# Reshaping a nanobody against an acyl carrier protein

The target is an acyl carrier protein from Mycoplasmatota: MEILSVINNIAKKKKMAVTINDSNINKSYKELGIDSLDLFDIIVELESEFNIEFSDEKLMKIKTINDLILYIKELKK

The binder starts as this nanobody: QVQLVESGGGLVQAGGSLRLSCAASGITSIIRAMGWYRQAPGKERELVAGILSGGLVKYYADSVKGRFTISRDNAKNTVYLQMNSLKPEDTAVYYCAARERGGPRFSYWGQGTQVTVSS

The site is mostly helical, with a hydrophobic patch around target Leu37, Leu39 and Phe40 bordered by the target's acidic Glu45, Glu47, Glu53 and Asp56. All three nanobody CDR loops and some framework residues meet it.

Numbering is sequential along each chain, and residues belong to the binder unless identified as the target's. Every structure here is computed, so each effect on binding is a prediction rather than a measurement. Each step is compared with the parent sequence, the best design so far.

## Step 1: Val57 to Met

Val57 in CDR2 rests against target Asp56 and Leu59, hydrogen-bonding to the aspartate through its backbone. What does a longer methionine do?

Result: Predicted binding is about as likely as before, so the parent sequence stays. Met57 also reaches target Met60, but CDR3 loses some packing, perhaps offsetting the gain.

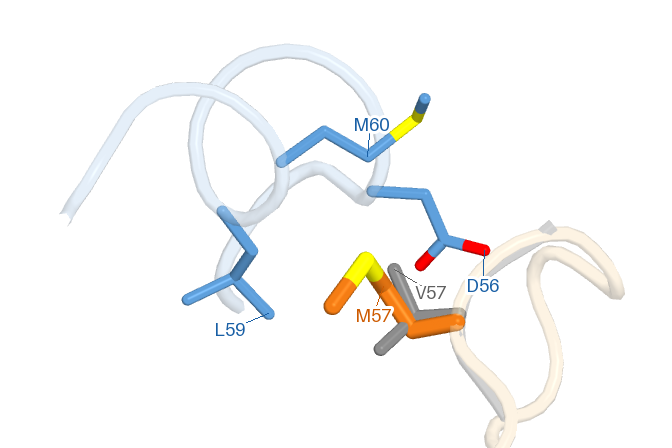
Val57 to Met beside target Asp56, Leu59 and Met60, with the old side chain gray, the new one orange and target residues blue. Throughout, dashed lines are the polar contacts of just the one model drawn; some don't hold up in repeat predictions, and the text doesn't count them.

## Step 2: Val57 to Ala, Arg105 to Lys

Arg105 in CDR3 pairs with target Glu45 but lies near the positive target Lys13 and Lys14. What if it becomes lysine while Val57 shrinks to alanine?

Result: The design is more likely to bind, by the model, and both mutations carry forward. Ala57 gives up target Leu59, while Lys105 keeps the salt bridge without crowding the target lysines. Reduced repulsion may help, though neither mutation is tested alone.

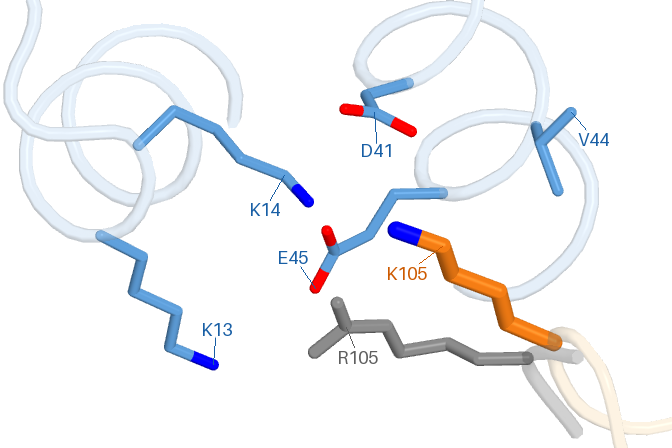
Arg105 to Lys near target Lys13, Lys14 and Glu45.

## Step 3: Lys105 to Glu, Phe106 to Leu

Lys105 pairs with target Glu45, and Phe106 lies against target Phe40. What follows from reversing the charge and trading the ring for leucine?

Result: The modeled chance of binding hardly moves, and neither mutation is kept. Glu105 bridges to target Lys13 and Lys14 but sits near target Glu45, so attraction and repulsion may balance. Leu106 only grazes target Phe40 and Val44.

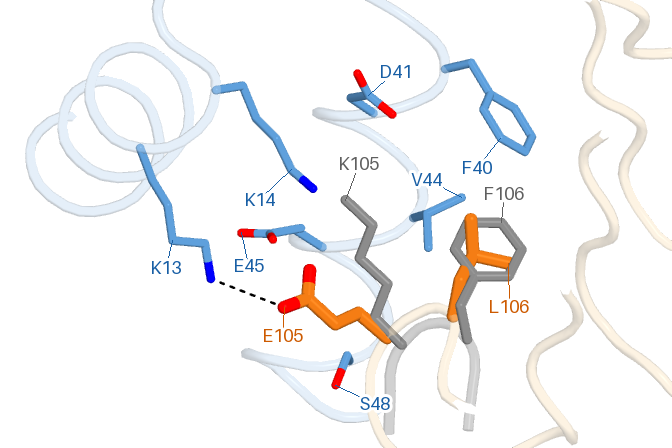
Lys105 to Glu and Phe106 to Leu, with target Lys13, Lys14, Phe40 and Glu45.

## Step 4: Arg99 to Ile

Arg99 in CDR3 currently forms a salt bridge with target Glu47. How does a hydrophobic isoleucine compare?

Result: It is about equally likely to bind, by the model, so Arg99 remains. Ile99 loses the bridge and only brushes target Val44, suggesting that this bridge contributes little.

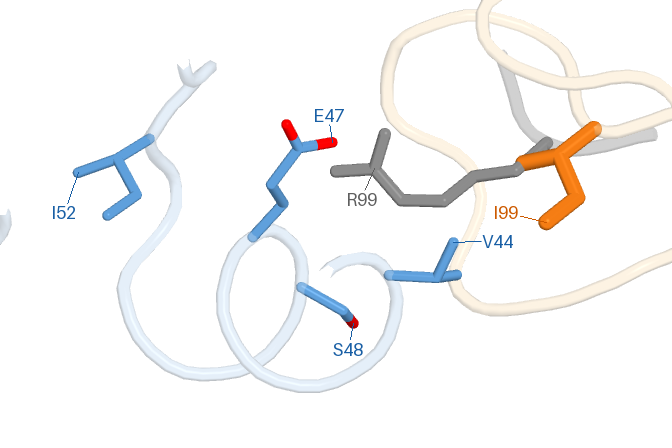
Arg99 to Ile near target Val44, Glu47 and Ser48.

## Step 5: Arg32 to His, Ile51 to Tyr

Arg32 in CDR1 bridges target Glu47 and Glu53 and hydrogen-bonds to the backbone of target Phe54. Ile51 in CDR2 skims target Phe40. What do histidine and tyrosine bring?

Result: Binding becomes far less likely in the model, and the pair is dropped. No reliable bound arrangement emerges. Shorter, mostly neutral histidine probably cannot replace arginine's bonds, although Tyr51 may also disturb CDR2.

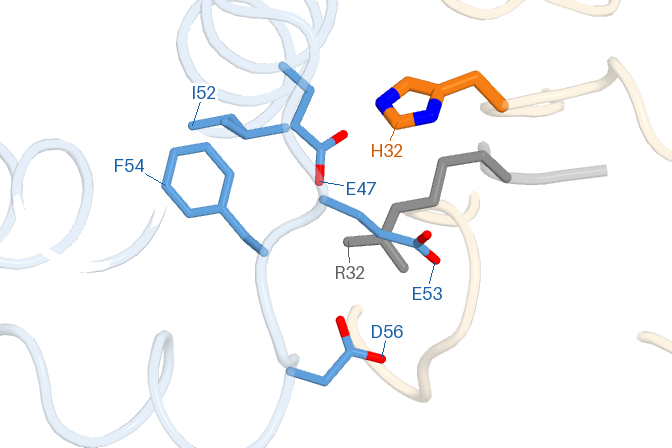
Arg32 to His beside target Glu47, Glu53 and Phe54.

## Step 6: Leu52 to His, Pro104 to Met

Leu52 in CDR2 leans on target Phe40, while Pro104 in CDR3 hardly meets target Ser48. What happens with a polar histidine and a flexible methionine?

Result: The model finds this design much less likely to bind, leaving the parent sequence unchanged. Its placement is too uncertain to read contacts. Polarity beside the target's ring or a loosened CDR3 could be responsible.

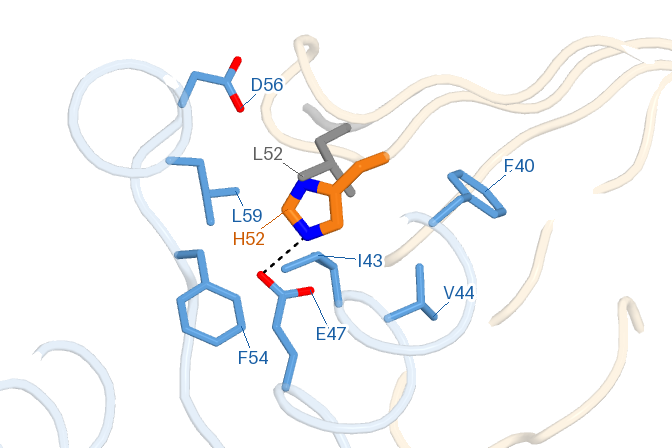
Leu52 to His among target Phe40, Ile43 and Glu47.

## Step 7: Gly103 to Asn

Gly103 in CDR3 makes only glancing contact with target Ser48. Does adding an asparagine side chain matter?

Result: The design is far more likely to bind, by the model, and becomes the parent sequence. Asn103 itself has no lasting target contact, but the Gly102 backbone now hydrogen-bonds to target Ser48 and Pro104 settles against target Glu45. Replacing flexible glycine may favor a loop shape that fits the helix.

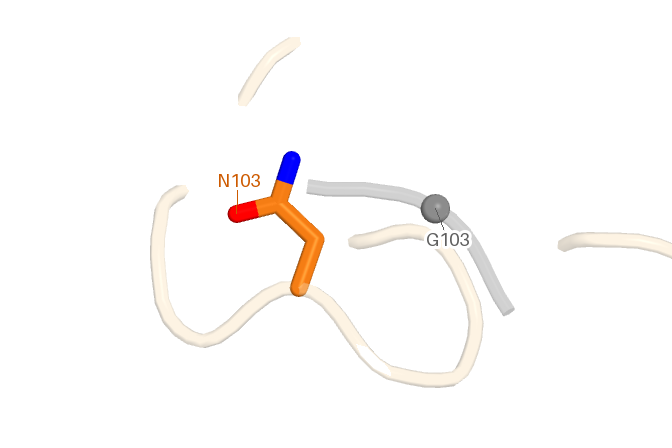
Gly103 to Asn, with the old binder laid onto the new pose and no target residue close enough to draw.

## Step 8: Arg32 to Ser

Arg32 still engages target Glu47, Glu53 and Phe54. How does a small, polar serine fare?

Result: Predicted binding is far less likely, so arginine stays. Ser32 scarcely reaches target Glu47, and Pro104 leaves target Glu45. This lone mutation suggests that the acidic patch needs arginine's reach and charge.

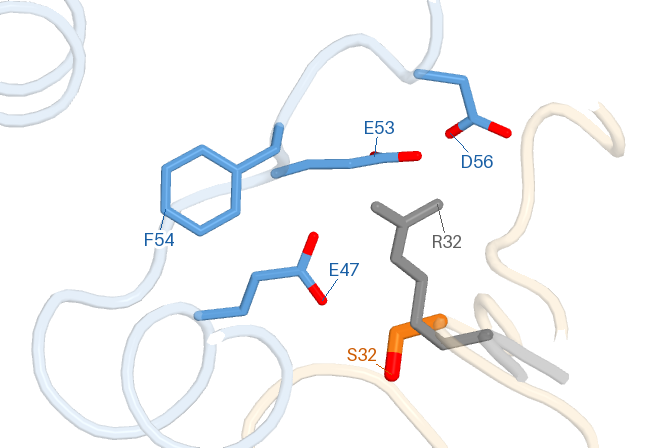
Arg32 to Ser with target Glu47, Glu53 and Phe54.

## Step 9: Leu52 to Asp, Tyr59 to Leu

Leu52 touches target Phe40, and Tyr59 in CDR2 covers target Ser36, Leu39, Phe40 and Ile43. What comes of aspartate and leucine in their places?

Result: By the model, the pair is much less likely to bind, and it is set aside. No dependable complex is predicted. Burying a charge and removing a broad ring could each harm the fit to the hydrophobic patch.

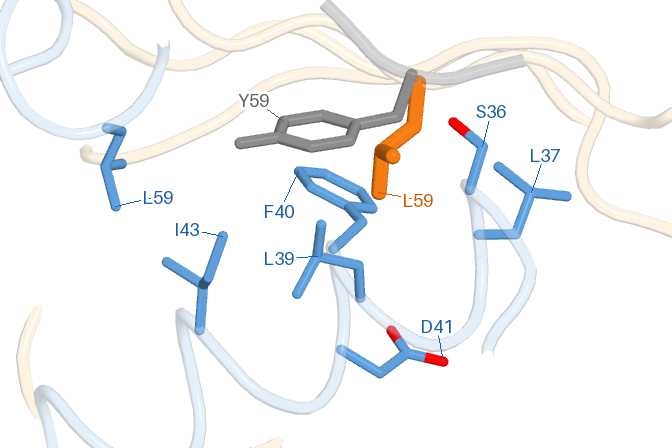
Tyr59 to Leu, laid onto the earlier design's pose, near target Ser36, Leu39, Phe40 and Ile43.

## Step 10: Leu56 to Val, Ala57 to Tyr

Both CDR2 residues touch target Asp56 and hydrogen-bond to it through their backbones. What if the first shrinks and the second becomes aromatic?

Result: The computed likelihood of binding falls sharply, and neither mutation is kept. Tyr57 adds contacts with target Phe40, Ile43, Leu59 and Met60, but Tyr59 loses target Leu39 and Ile43, and framework Leu47 loses target Phe40. A rigid ring may displace neighbors where flexible methionine fits, though Val56 could contribute.

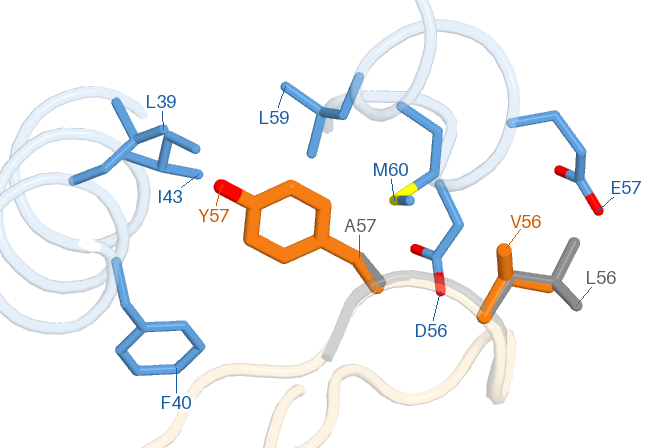
Ala57 to Tyr and Leu56 to Val around target Phe40, Ile43, Asp56 and Met60.

## Step 11: Arg99 to Ile

With Asn103 present, Arg99 pairs with target Asp41 and touches target Val44. What does isoleucine do in this setting?

Result: This time the design is more likely to bind, by the model, and Ile99 carries forward. It nestles against target Phe40 and Val44. Only Asn103 distinguishes this design from that of step 4, so the reshaped loop probably brings isoleucine within reach of the patch.

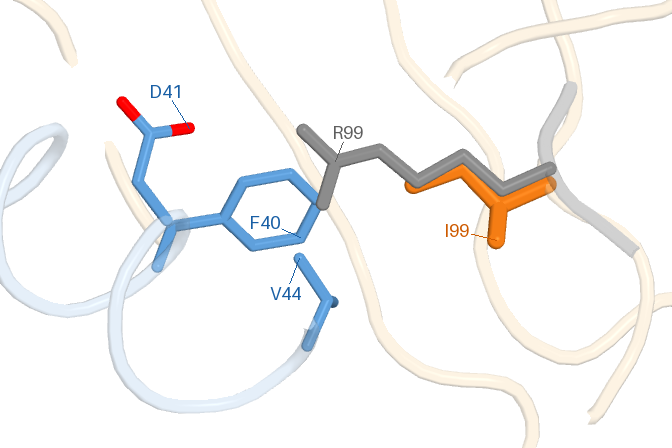
Arg99 to Ile beside target Phe40, Asp41 and Val44.

## Step 12: Gly50 to Tyr, Tyr59 to Trp

Gly50 in CDR2 just grazes target Phe40, while Tyr59 spreads across the hydrophobic patch. How does the site respond to more aromatic bulk?

Result: Binding is predicted to be far less likely, and the parent sequence stands. Both rings contact target Phe40 and hydrogen-bond to the target backbone, but Leu47 loses target Phe40 and Ala61 loses target Leu37. Together they may wedge the framework away.

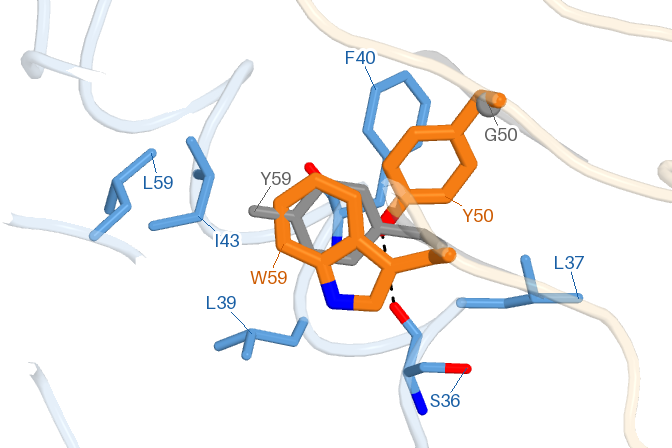
Tyr59 to Trp and Gly50 to Tyr near target Ser36, Leu37 and Phe40.

## Step 13: Leu52 to His

Leu52 still sits against target Phe40. What does histidine do without an accompanying mutation?

Result: Alone, it makes the design much less likely to bind in the model, so leucine stays. His52 leaves the ring and hydrogen-bonds to target Glu47 and Asp56, while Arg32 loses its bond to target Phe54. The new polar contacts apparently cannot repay those losses.

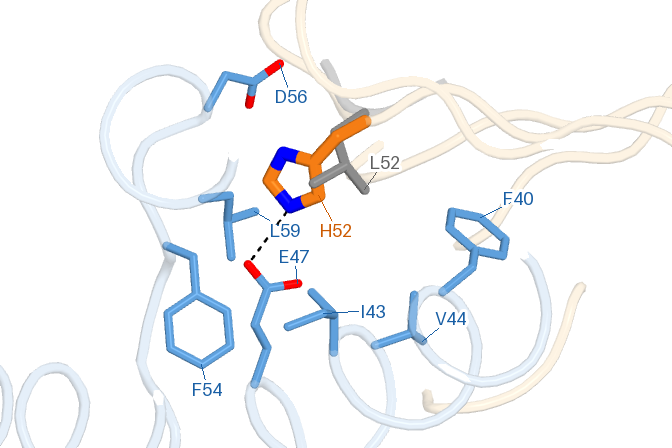
Leu52 to His with target Phe40, Glu47 and Asp56.

## Step 14: Gly54 to Arg, Phe106 to Tyr

Gly54 in CDR2 lightly touches target Asp56, and Phe106 meets target Phe40. What do an added charge and a hydroxyl change?

Result: The model makes binding far less likely, and both are discarded. Arg54 bridges to target Glu57 and bonds to target Asp56, but Gly55 and Ala57 lose their backbone bonds to that aspartate. Tyr106 and Ile99 pull back from target Phe40. Either disruption could explain the drop.

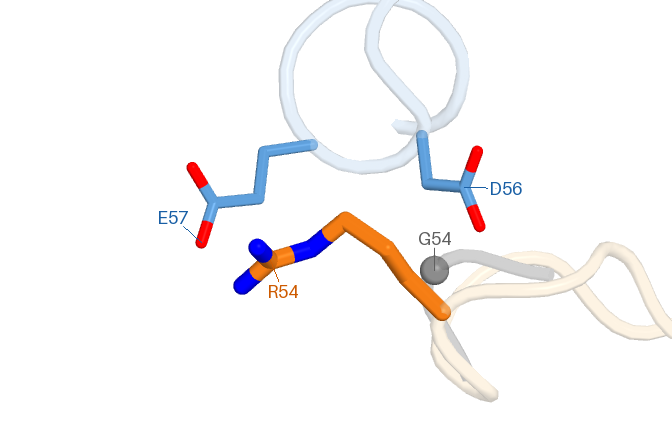
Gly54 to Arg beside target Asp56 and Glu57.

## Step 15: Gly54 to Trp, Leu56 to Lys

Gly54 skims target Asp56, while Leu56 now lies against target Asp56 and Met60. How do tryptophan and lysine suit this acidic edge?

Result: This pair is far less likely to bind, by the model, and is not kept. Trp54 contacts target Asp56, and Lys56 trades target Met60 for a salt bridge with target Glu57. Losing glycine's flexibility or leucine's packing may outweigh these additions.

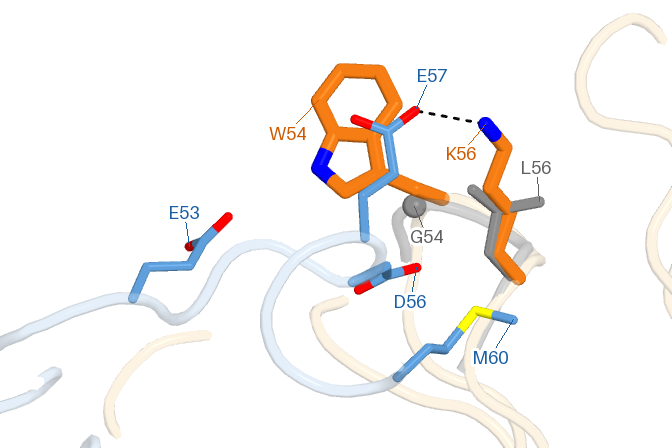
Leu56 to Lys and Gly54 to Trp near target Asp56, Glu57 and Met60.

## Step 16: Leu56 to Trp, Phe106 to Val

Leu56 contacts target Asp56 and Met60, and Phe106 contacts target Phe40. What if the first grows and the second shrinks?

Result: Modeled binding is much less likely, so the parent sequence holds. Trp56 reaches target Leu59, but it and Ala57 lose their backbone bonds to target Asp56, and Val106 makes no stable contact. Either loss may matter.

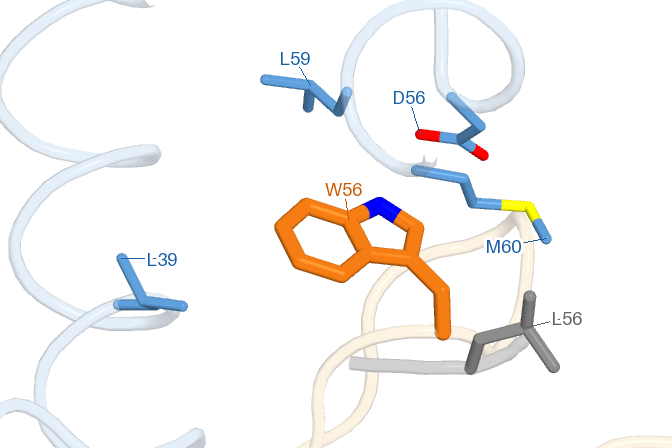
Leu56 to Trp near target Asp56, Leu59 and Met60, with the old binder laid onto the new pose.

## The final design

The best design combines Val57 to Ala, Arg99 to Ile, Gly103 to Asn and Arg105 to Lys. By the model, it is far more likely to bind than the start, and its interface is confidently predicted.

Its sequence is: QVQLVESGGGLVQAGGSLRLSCAASGITSIIRAMGWYRQAPGKERELVAGILSGGLAKYYADSVKGRFTISRDNAKNTVYLQMNSLKPEDTAVYYCAAIERGNPKFSYWGQGTQVTVSS

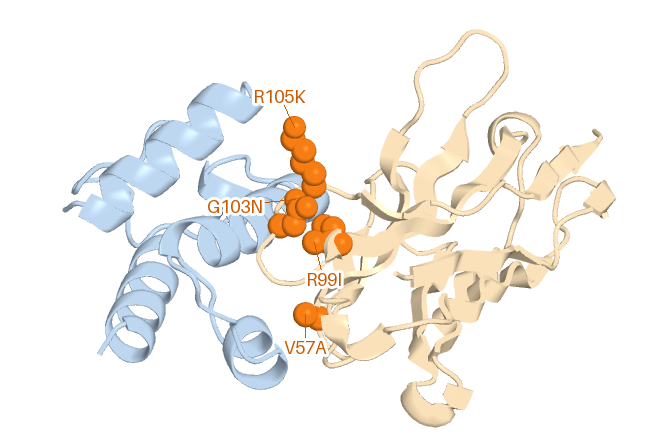
The final complex, with the target pale blue, the binder pale orange and side chains that differ from the start as orange spheres.

## What this target wants

The predictions favor hydrophobic side chains around target Phe40, supplied by Ala33, Leu47, Leu52, Tyr59, Ile99 and Phe106. They also favor long, positive Arg32 at target Glu47 and Glu53, and a CDR2 whose backbone at positions 55 to 57 holds target Asp56. In CDR3, Asn103 appears to help by positioning its neighbors, while position 105 seems tolerant of either charge.

They disfavor shortening Arg32 or making position 52 polar. Added bulk at positions 50, 54 and 56, or a ring at 57, also looks risky, although that evidence comes from paired mutations. New contacts generally do not raise predicted binding when they displace the packing on target Phe40 or the backbone bonds to target Asp56.